Scientist: A glutamate on a strand of riboflavin kinase, our target, pairs with arginines from the third helix of a 79-residue minibinder.

The target sequence is: MRHLPYFCRGQVVRGFGRGSKQLGIPTANFPEQVVDNLPADVSTGIYYGWASVGNGDVHKMVVSIGWNPYYKNTKKSMETHIMHTFKEDFYGEILNVAIVGYLRPEKNFDSLESLISAIQADIEEAKKRLDLPEHLKFKEDNFFQVPKNKIMNGH

The starting binder is: SKEVEEAFEDLERMVREIVNSGEETDEELVVLRRLLRPYLKVQFKANGEDLSDEELENTVNWIFRRVVRYVRRLAAQQQ

Predicted complex (target, then binder):
Amino acid sequence: MRHLPYFCRGQVVRGFGRGSKQLGIPTANFPEQVVDNLPADVSTGIYYGWASVGNGDVHKMVVSIGWNPYYKNTKKSMETHIMHTFKEDFYGEILNVAIVGYLRPEKNFDSLESLISAIQADIEEAKKRLDLPEHLKFKEDNFFQVPKNKIMNGH
Amino acid sequence: SKEVEEAFEDLERMVREIVNSGEETDEELVVLRRLLRPYLKVQFKANGEDLSDEELENTVNWIFRRVVRYVRRLAAQQQ
């Protein structure tokens, strides 16, 4: 992908999602401005890369880039899965992301089972590909070594 | 095996109920996650994934969010 690696930062905001508060599941997202800065020709799909919160450690990550239905598919959405469990939510912290690879296009699934199976496969494939030298080198990129403040948006 | 099949059948029934009603309630989301979690735990183990309890919870949360989006898409298609 000509757009990769793609680096972005943003203050974590509460994401959209009915029931997330009641369930106690954090739904952290980038601010809309960060998502709007995605290159126009970045296709929707499943991507992988590296993420850190604040000045914390760098972890493996999977990202889903799709269309936002609230805007009649004129704006992209971006949801991240950081393969690390944080002890506390990180609302208000800076999320630092490097997208380094592309797994697959977004698919329509005919069944719940096929959806779940595909998501499991995405996670496993992302983990493998992130251990390849061409992607692993970005874990130590200077992008992750610059101190970040909670109020800083973007780069 | 038979417990996994029953858990998945319950999960599919819950998804169908939400899709047919057109919109989920907060209570239905709680039930959906409760049904999804044991199914996923068995699936991860069957695939040979060596997840810690914390990694499992984090991954289940990610899949749950994706499942909710899928259910909402199906519900919207019926409207």

Colleague: All structures and binding outcomes here are computed from modelled interfaces, not measured. Each design is compared with the parent, the best so far.

Scientist: What would you expect D26N with N58Y to do to binding?

Colleague: Probably nothing, so the parent stays. In binder helix 2, Asn26 trades a hydrogen bond to target Gly19 for one to Gln22. In helix 3, Tyr58 replaces bonds to the target backbone with packing on Met83 and His84.

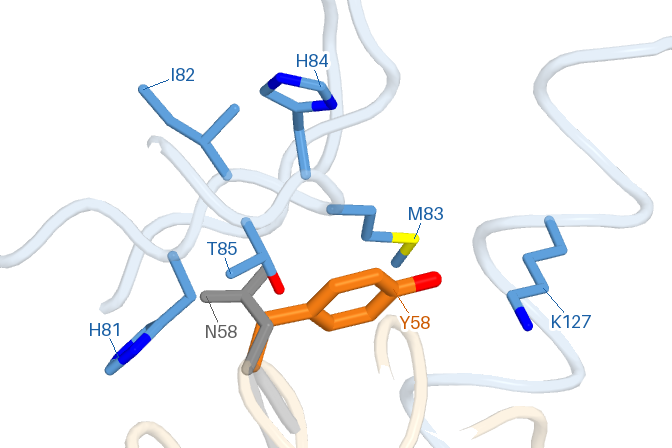
N58Y near target Met83 and His84, with the old side chain gray, the new orange and the target blue. Dashes in these pictures mark polar contacts in a single prediction; some don't hold up in repeat predictions, and the text doesn't count them.

Scientist: Is F44S with A75I deleterious?

Colleague: No, it is predicted to help, and becomes the parent. Binder position 44 stops packing on target Gln120, which now hydrogen-bonds to binder Gln43, perhaps a better partner for an amide. Position 75 has no steady contact either way, and neither edit can be credited alone.

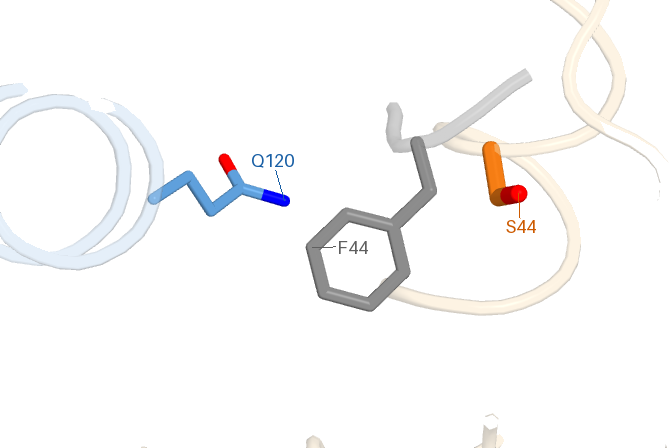
F44S beside target Gln120.

Scientist: Is E24L with D26G a gain or a loss?

Colleague: Seemingly a wash. The binder's loop residue Glu24 and nearby Asp26 give up their links to target Arg18 and Gly19, including a salt bridge. That loop appears to contribute little.

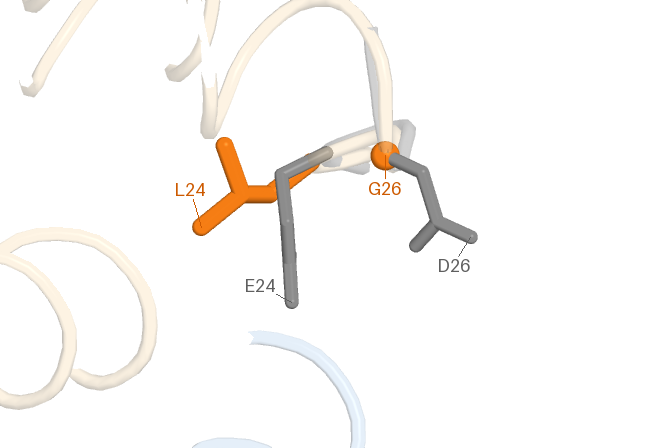
E24L and D26G, with the old binder laid onto the new pose.

Scientist: What should E24P with R69Y do?

Colleague: Probably nothing. Binder Pro24 loses touch with target Arg18. In helix 3, Tyr69 exchanges a hydrogen bond to target Ser77 for bonds to Glu106 and the Trp67 backbone, without net benefit.

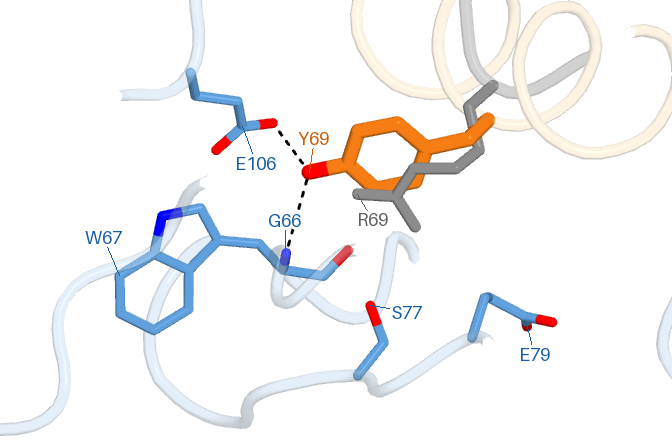
R69Y among target Gly66, Trp67, Ser77 and Glu106.

Scientist: Does R33V with R73S harm binding?

Colleague: No, the prediction is neutral. Binder Val33 rests on target Ile25 as the arginine did, so a greasy surface may suffice. Binder Arg73 only grazed target Asn108, leaving little to lose.

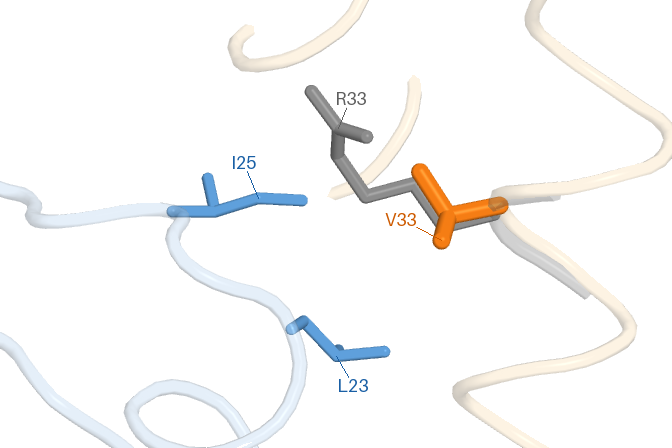
R33V near target Leu23 and Ile25.

Scientist: Do F8M and L40A together gain or lose?

Colleague: Neither, by the prediction. In binder helix 1, methionine covers target Leu112 and Glu113 as phenylalanine did, suggesting the ring is dispensable. Binder position 40 only skims the target with either side chain.

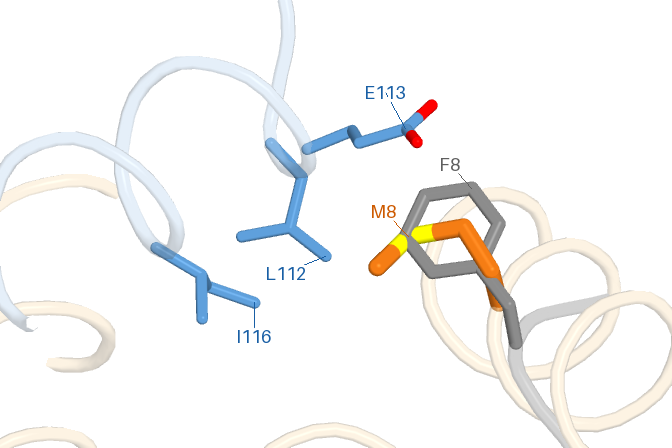
F8M near target Leu112, Glu113 and Ile116.

Scientist: What do you expect from R66M with Y70R?

Colleague: Probably weaker binding, so the parent stays. Binder Met66 still packs on target Ile119 but loses the hydrogen bond to Ser64. Binder Arg70 keeps target Leu115 and bonds to the Phe109 backbone, but loses tyrosine's packing and hydrogen bond with Leu112. Charge may suit that greasy patch poorly, though either edit could be responsible.

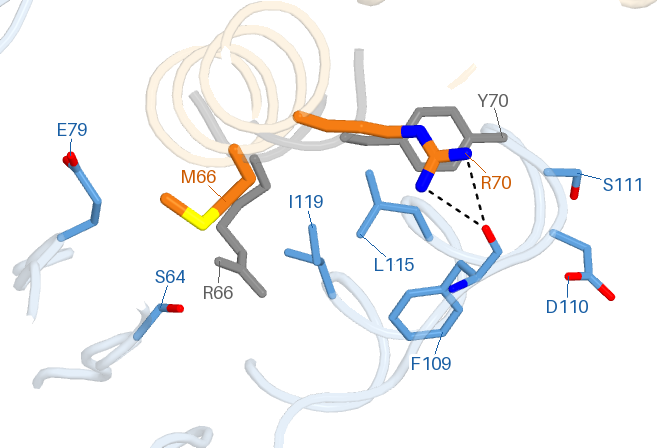
R66M and Y70R near target Ser64, Phe109, Leu115 and Ile119.

Scientist: Is W62Y with R65Q detrimental?

Colleague: No, it is predicted to be advantageous, and becomes the parent. In binder helix 3, Tyr62 keeps most of tryptophan's contacts, leaving target Ser64 and adding Val62 and Ile119. The smaller ring may fit better between the target's strands and helix. Binder Gln65 swaps a bond to the target's Thr80 backbone for one to Asn29, and adds packing on Phe16 and Glu79.

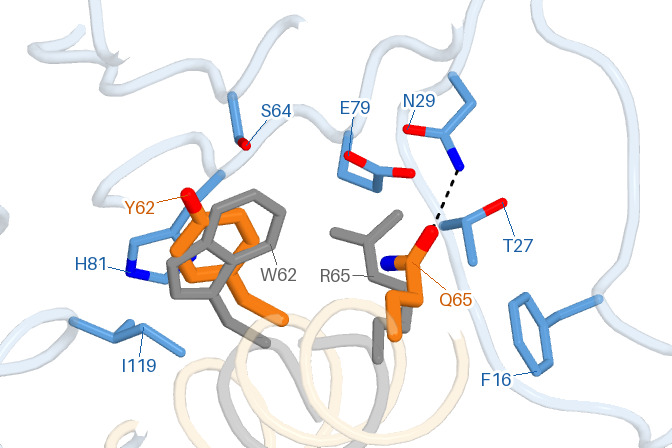
W62Y and R65Q near target Phe16, Asn29, Glu79, His81 and Ile119.

Scientist: Is R33F with Q65R a gain or a loss?

Colleague: Seemingly neither, so Gln65 stays. Binder Phe33 keeps target Ile25, while Arg65 trades target Asn29 for a Glu79 salt bridge and the Thr80 backbone. This hints that Tyr62 drove the previous gain, though Phe33 complicates the comparison.

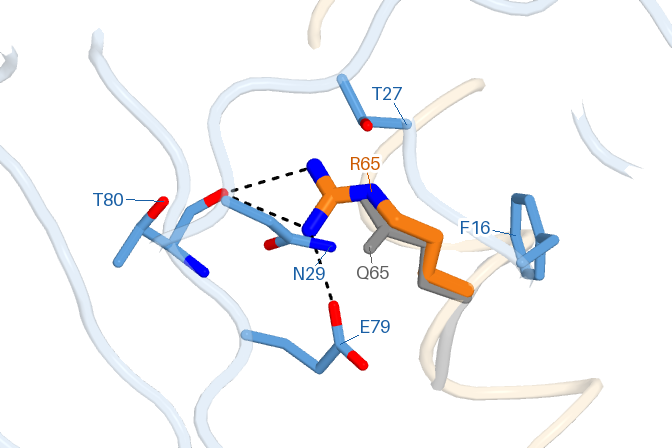
Q65R near target Asn29, Glu79 and Thr80.

Scientist: What might V30T with R33F do?

Colleague: Probably nothing. Binder position 30 brushes target Leu23 before and after, and position 33 again lies on Ile25. An aromatic ring there offers no evident advantage.

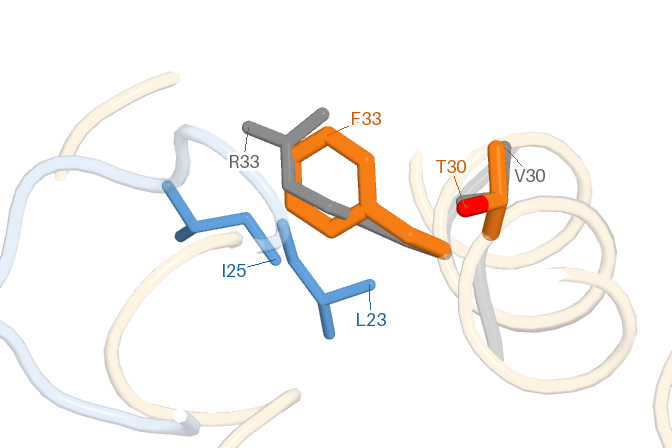
V30T and R33F near target Leu23 and Ile25.

Scientist: Does E24P with T59L hurt?

Colleague: No, it is predicted to be neutral. Binder Pro24 gives up target Arg18 and a hydrogen bond to the target's Tyr70. Binder Leu59, like threonine, only grazes target His81 and Ile123, now also Gln120, so its extra bulk finds little use.

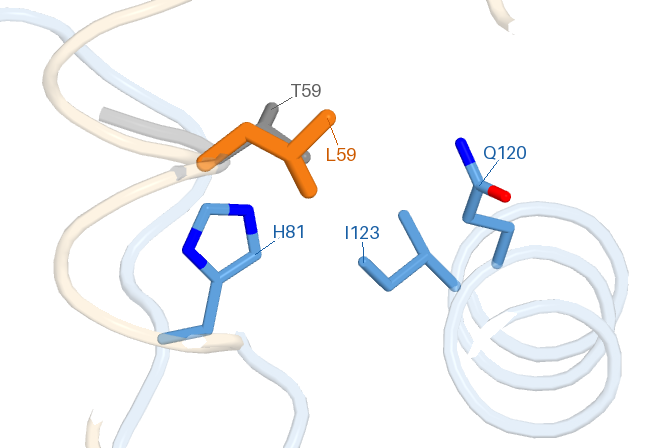
T59L near target His81, Gln120 and Ile123.

Scientist: Where does Y62E with Y70E fall, gain or loss?

Colleague: Seemingly a large loss, and it is dropped. Of the ring's partners, binder Glu62 retains only target His81 and Ile123. Binder Glu70 keeps target Leu115 but loses Leu112. Both edits replace aromatic packing with charge beside hydrophobic residues, which is probably costly, and Glu62 may also be repelled by target Glu79.

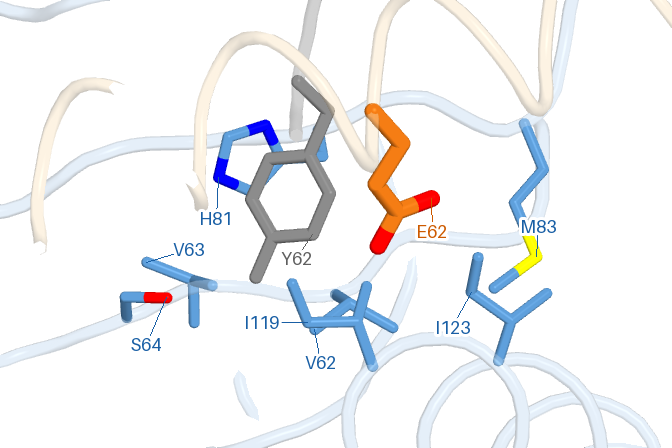
Y62E near target Val62, His81, Ile119 and Ile123.

Scientist: What would N61D with F64H do?

Colleague: Probably nothing. Both binder positions lose target Ile25, and His64 also leaves Leu23, keeping only Phe16. The contacts do not explain why this costs so little.

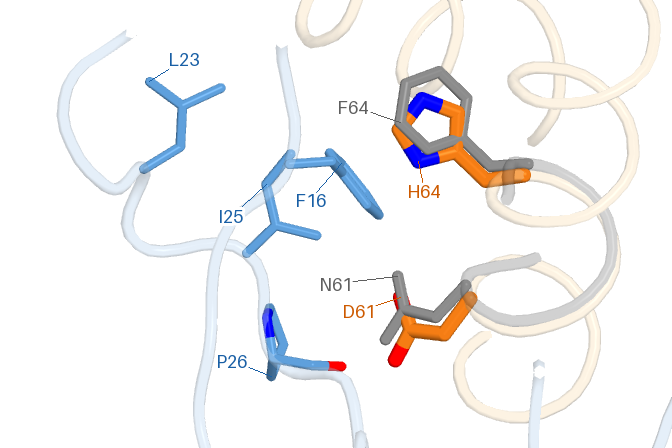
N61D and F64H near target Phe16, Leu23 and Ile25.

Scientist: Is L11E with Y62F deleterious?

Colleague: Yes, it is predicted to weaken binding, and is dropped. Binder Phe62 keeps all of tyrosine's packing partners, whereas Glu11 in helix 1 hardly reaches target Leu112, which leucine packed against. Binder Tyr70 also loses its bond to that residue's backbone. I suspect the new charge, though the missing hydroxyl could matter.

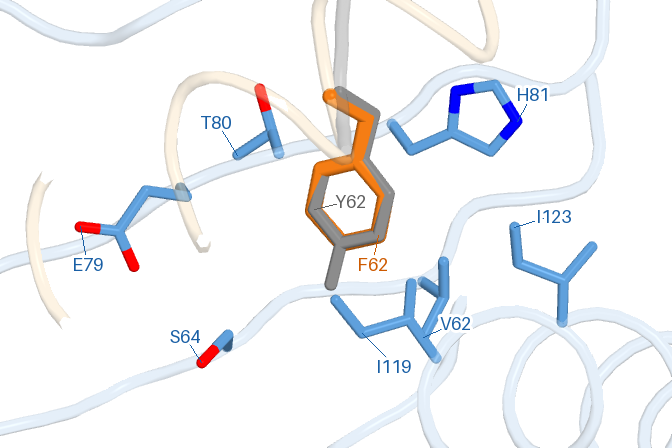
Y62F among target Val62, Glu79, His81, Ile119 and Ile123.

Scientist: Does D26A with E54D gain or lose?

Colleague: Seemingly neither. Binder Ala26 loosens its packing on target Leu23, while Asp54, at the start of helix 3, meets target Thr85 as glutamate did. Both positions appear tolerant.

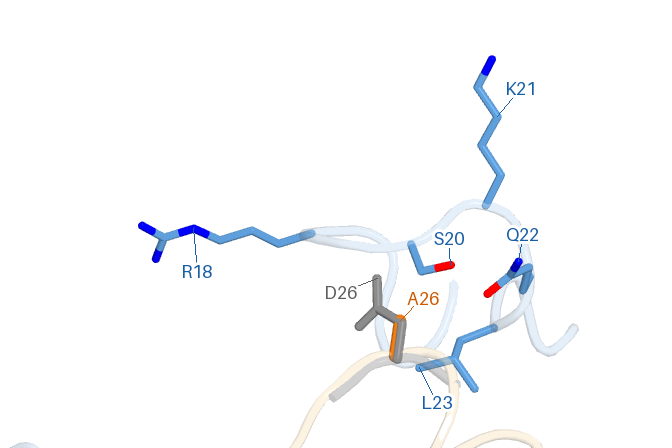
D26A near target Ser20, Gln22 and Leu23.

Scientist: What do you expect of E27Q with R69K?

Colleague: Probably no change. Binder position 27 has no steady target contact either way. Binder Lys69 loses the hydrogen bond to target Ser64 but keeps Ser77 and the salt bridges to Glu79 and Glu106, so either positive side chain seems to serve.

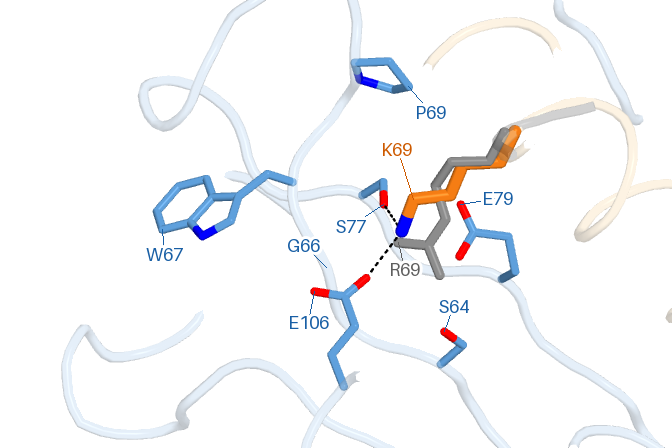
R69K near target Ser64, Ser77, Glu79 and Glu106.

Scientist: Which design comes out best overall?

Colleague: The one carrying F44S, A75I, W62Y and R65Q. It is predicted to bind better than the start, with a confidently modelled interface.

Its sequence is: SKEVEEAFEDLERMVREIVNSGEETDEELVVLRRLLRPYLKVQSKANGEDLSDEELENTVNYIFQRVVRYVRRLIAQQQ

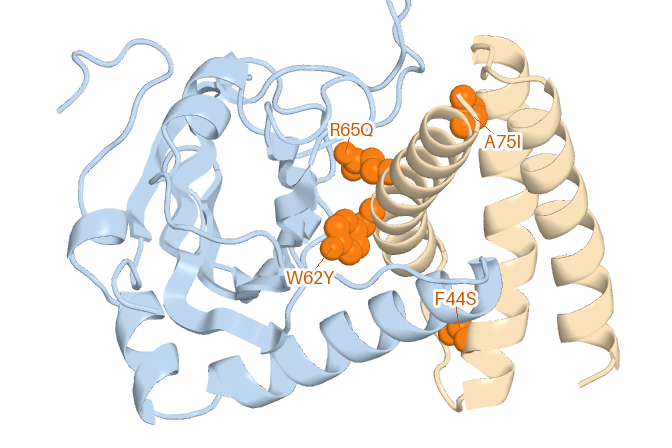
The final complex, target pale blue and binder pale orange, with changed side chains as orange spheres.

Scientist: So what does this target want from a binder?

Colleague: The predictions favor an interface carried by binder helix 3. They favor an aromatic at binder position 62, with tyrosine in the best design, against target Val62, His81, Ile119 and Ile123. They also favor covering target Leu112 with binder Tyr70 and a hydrophobic residue at 11.

Binder Arg66 supplies a hydrogen bond to target Ser64 and may be worth keeping. Glutamine or arginine serves at binder position 65. Arginine or lysine at 69 complements target Glu79 and Glu106, though tyrosine is tolerated. Binder positions 24, 26 and 33 accept varied side chains.

The predictions argue against charge at binder positions 11, 62 and 70. Every predicted loss puts it at one or more of them, although edits come in pairs, so each position's share remains an inference.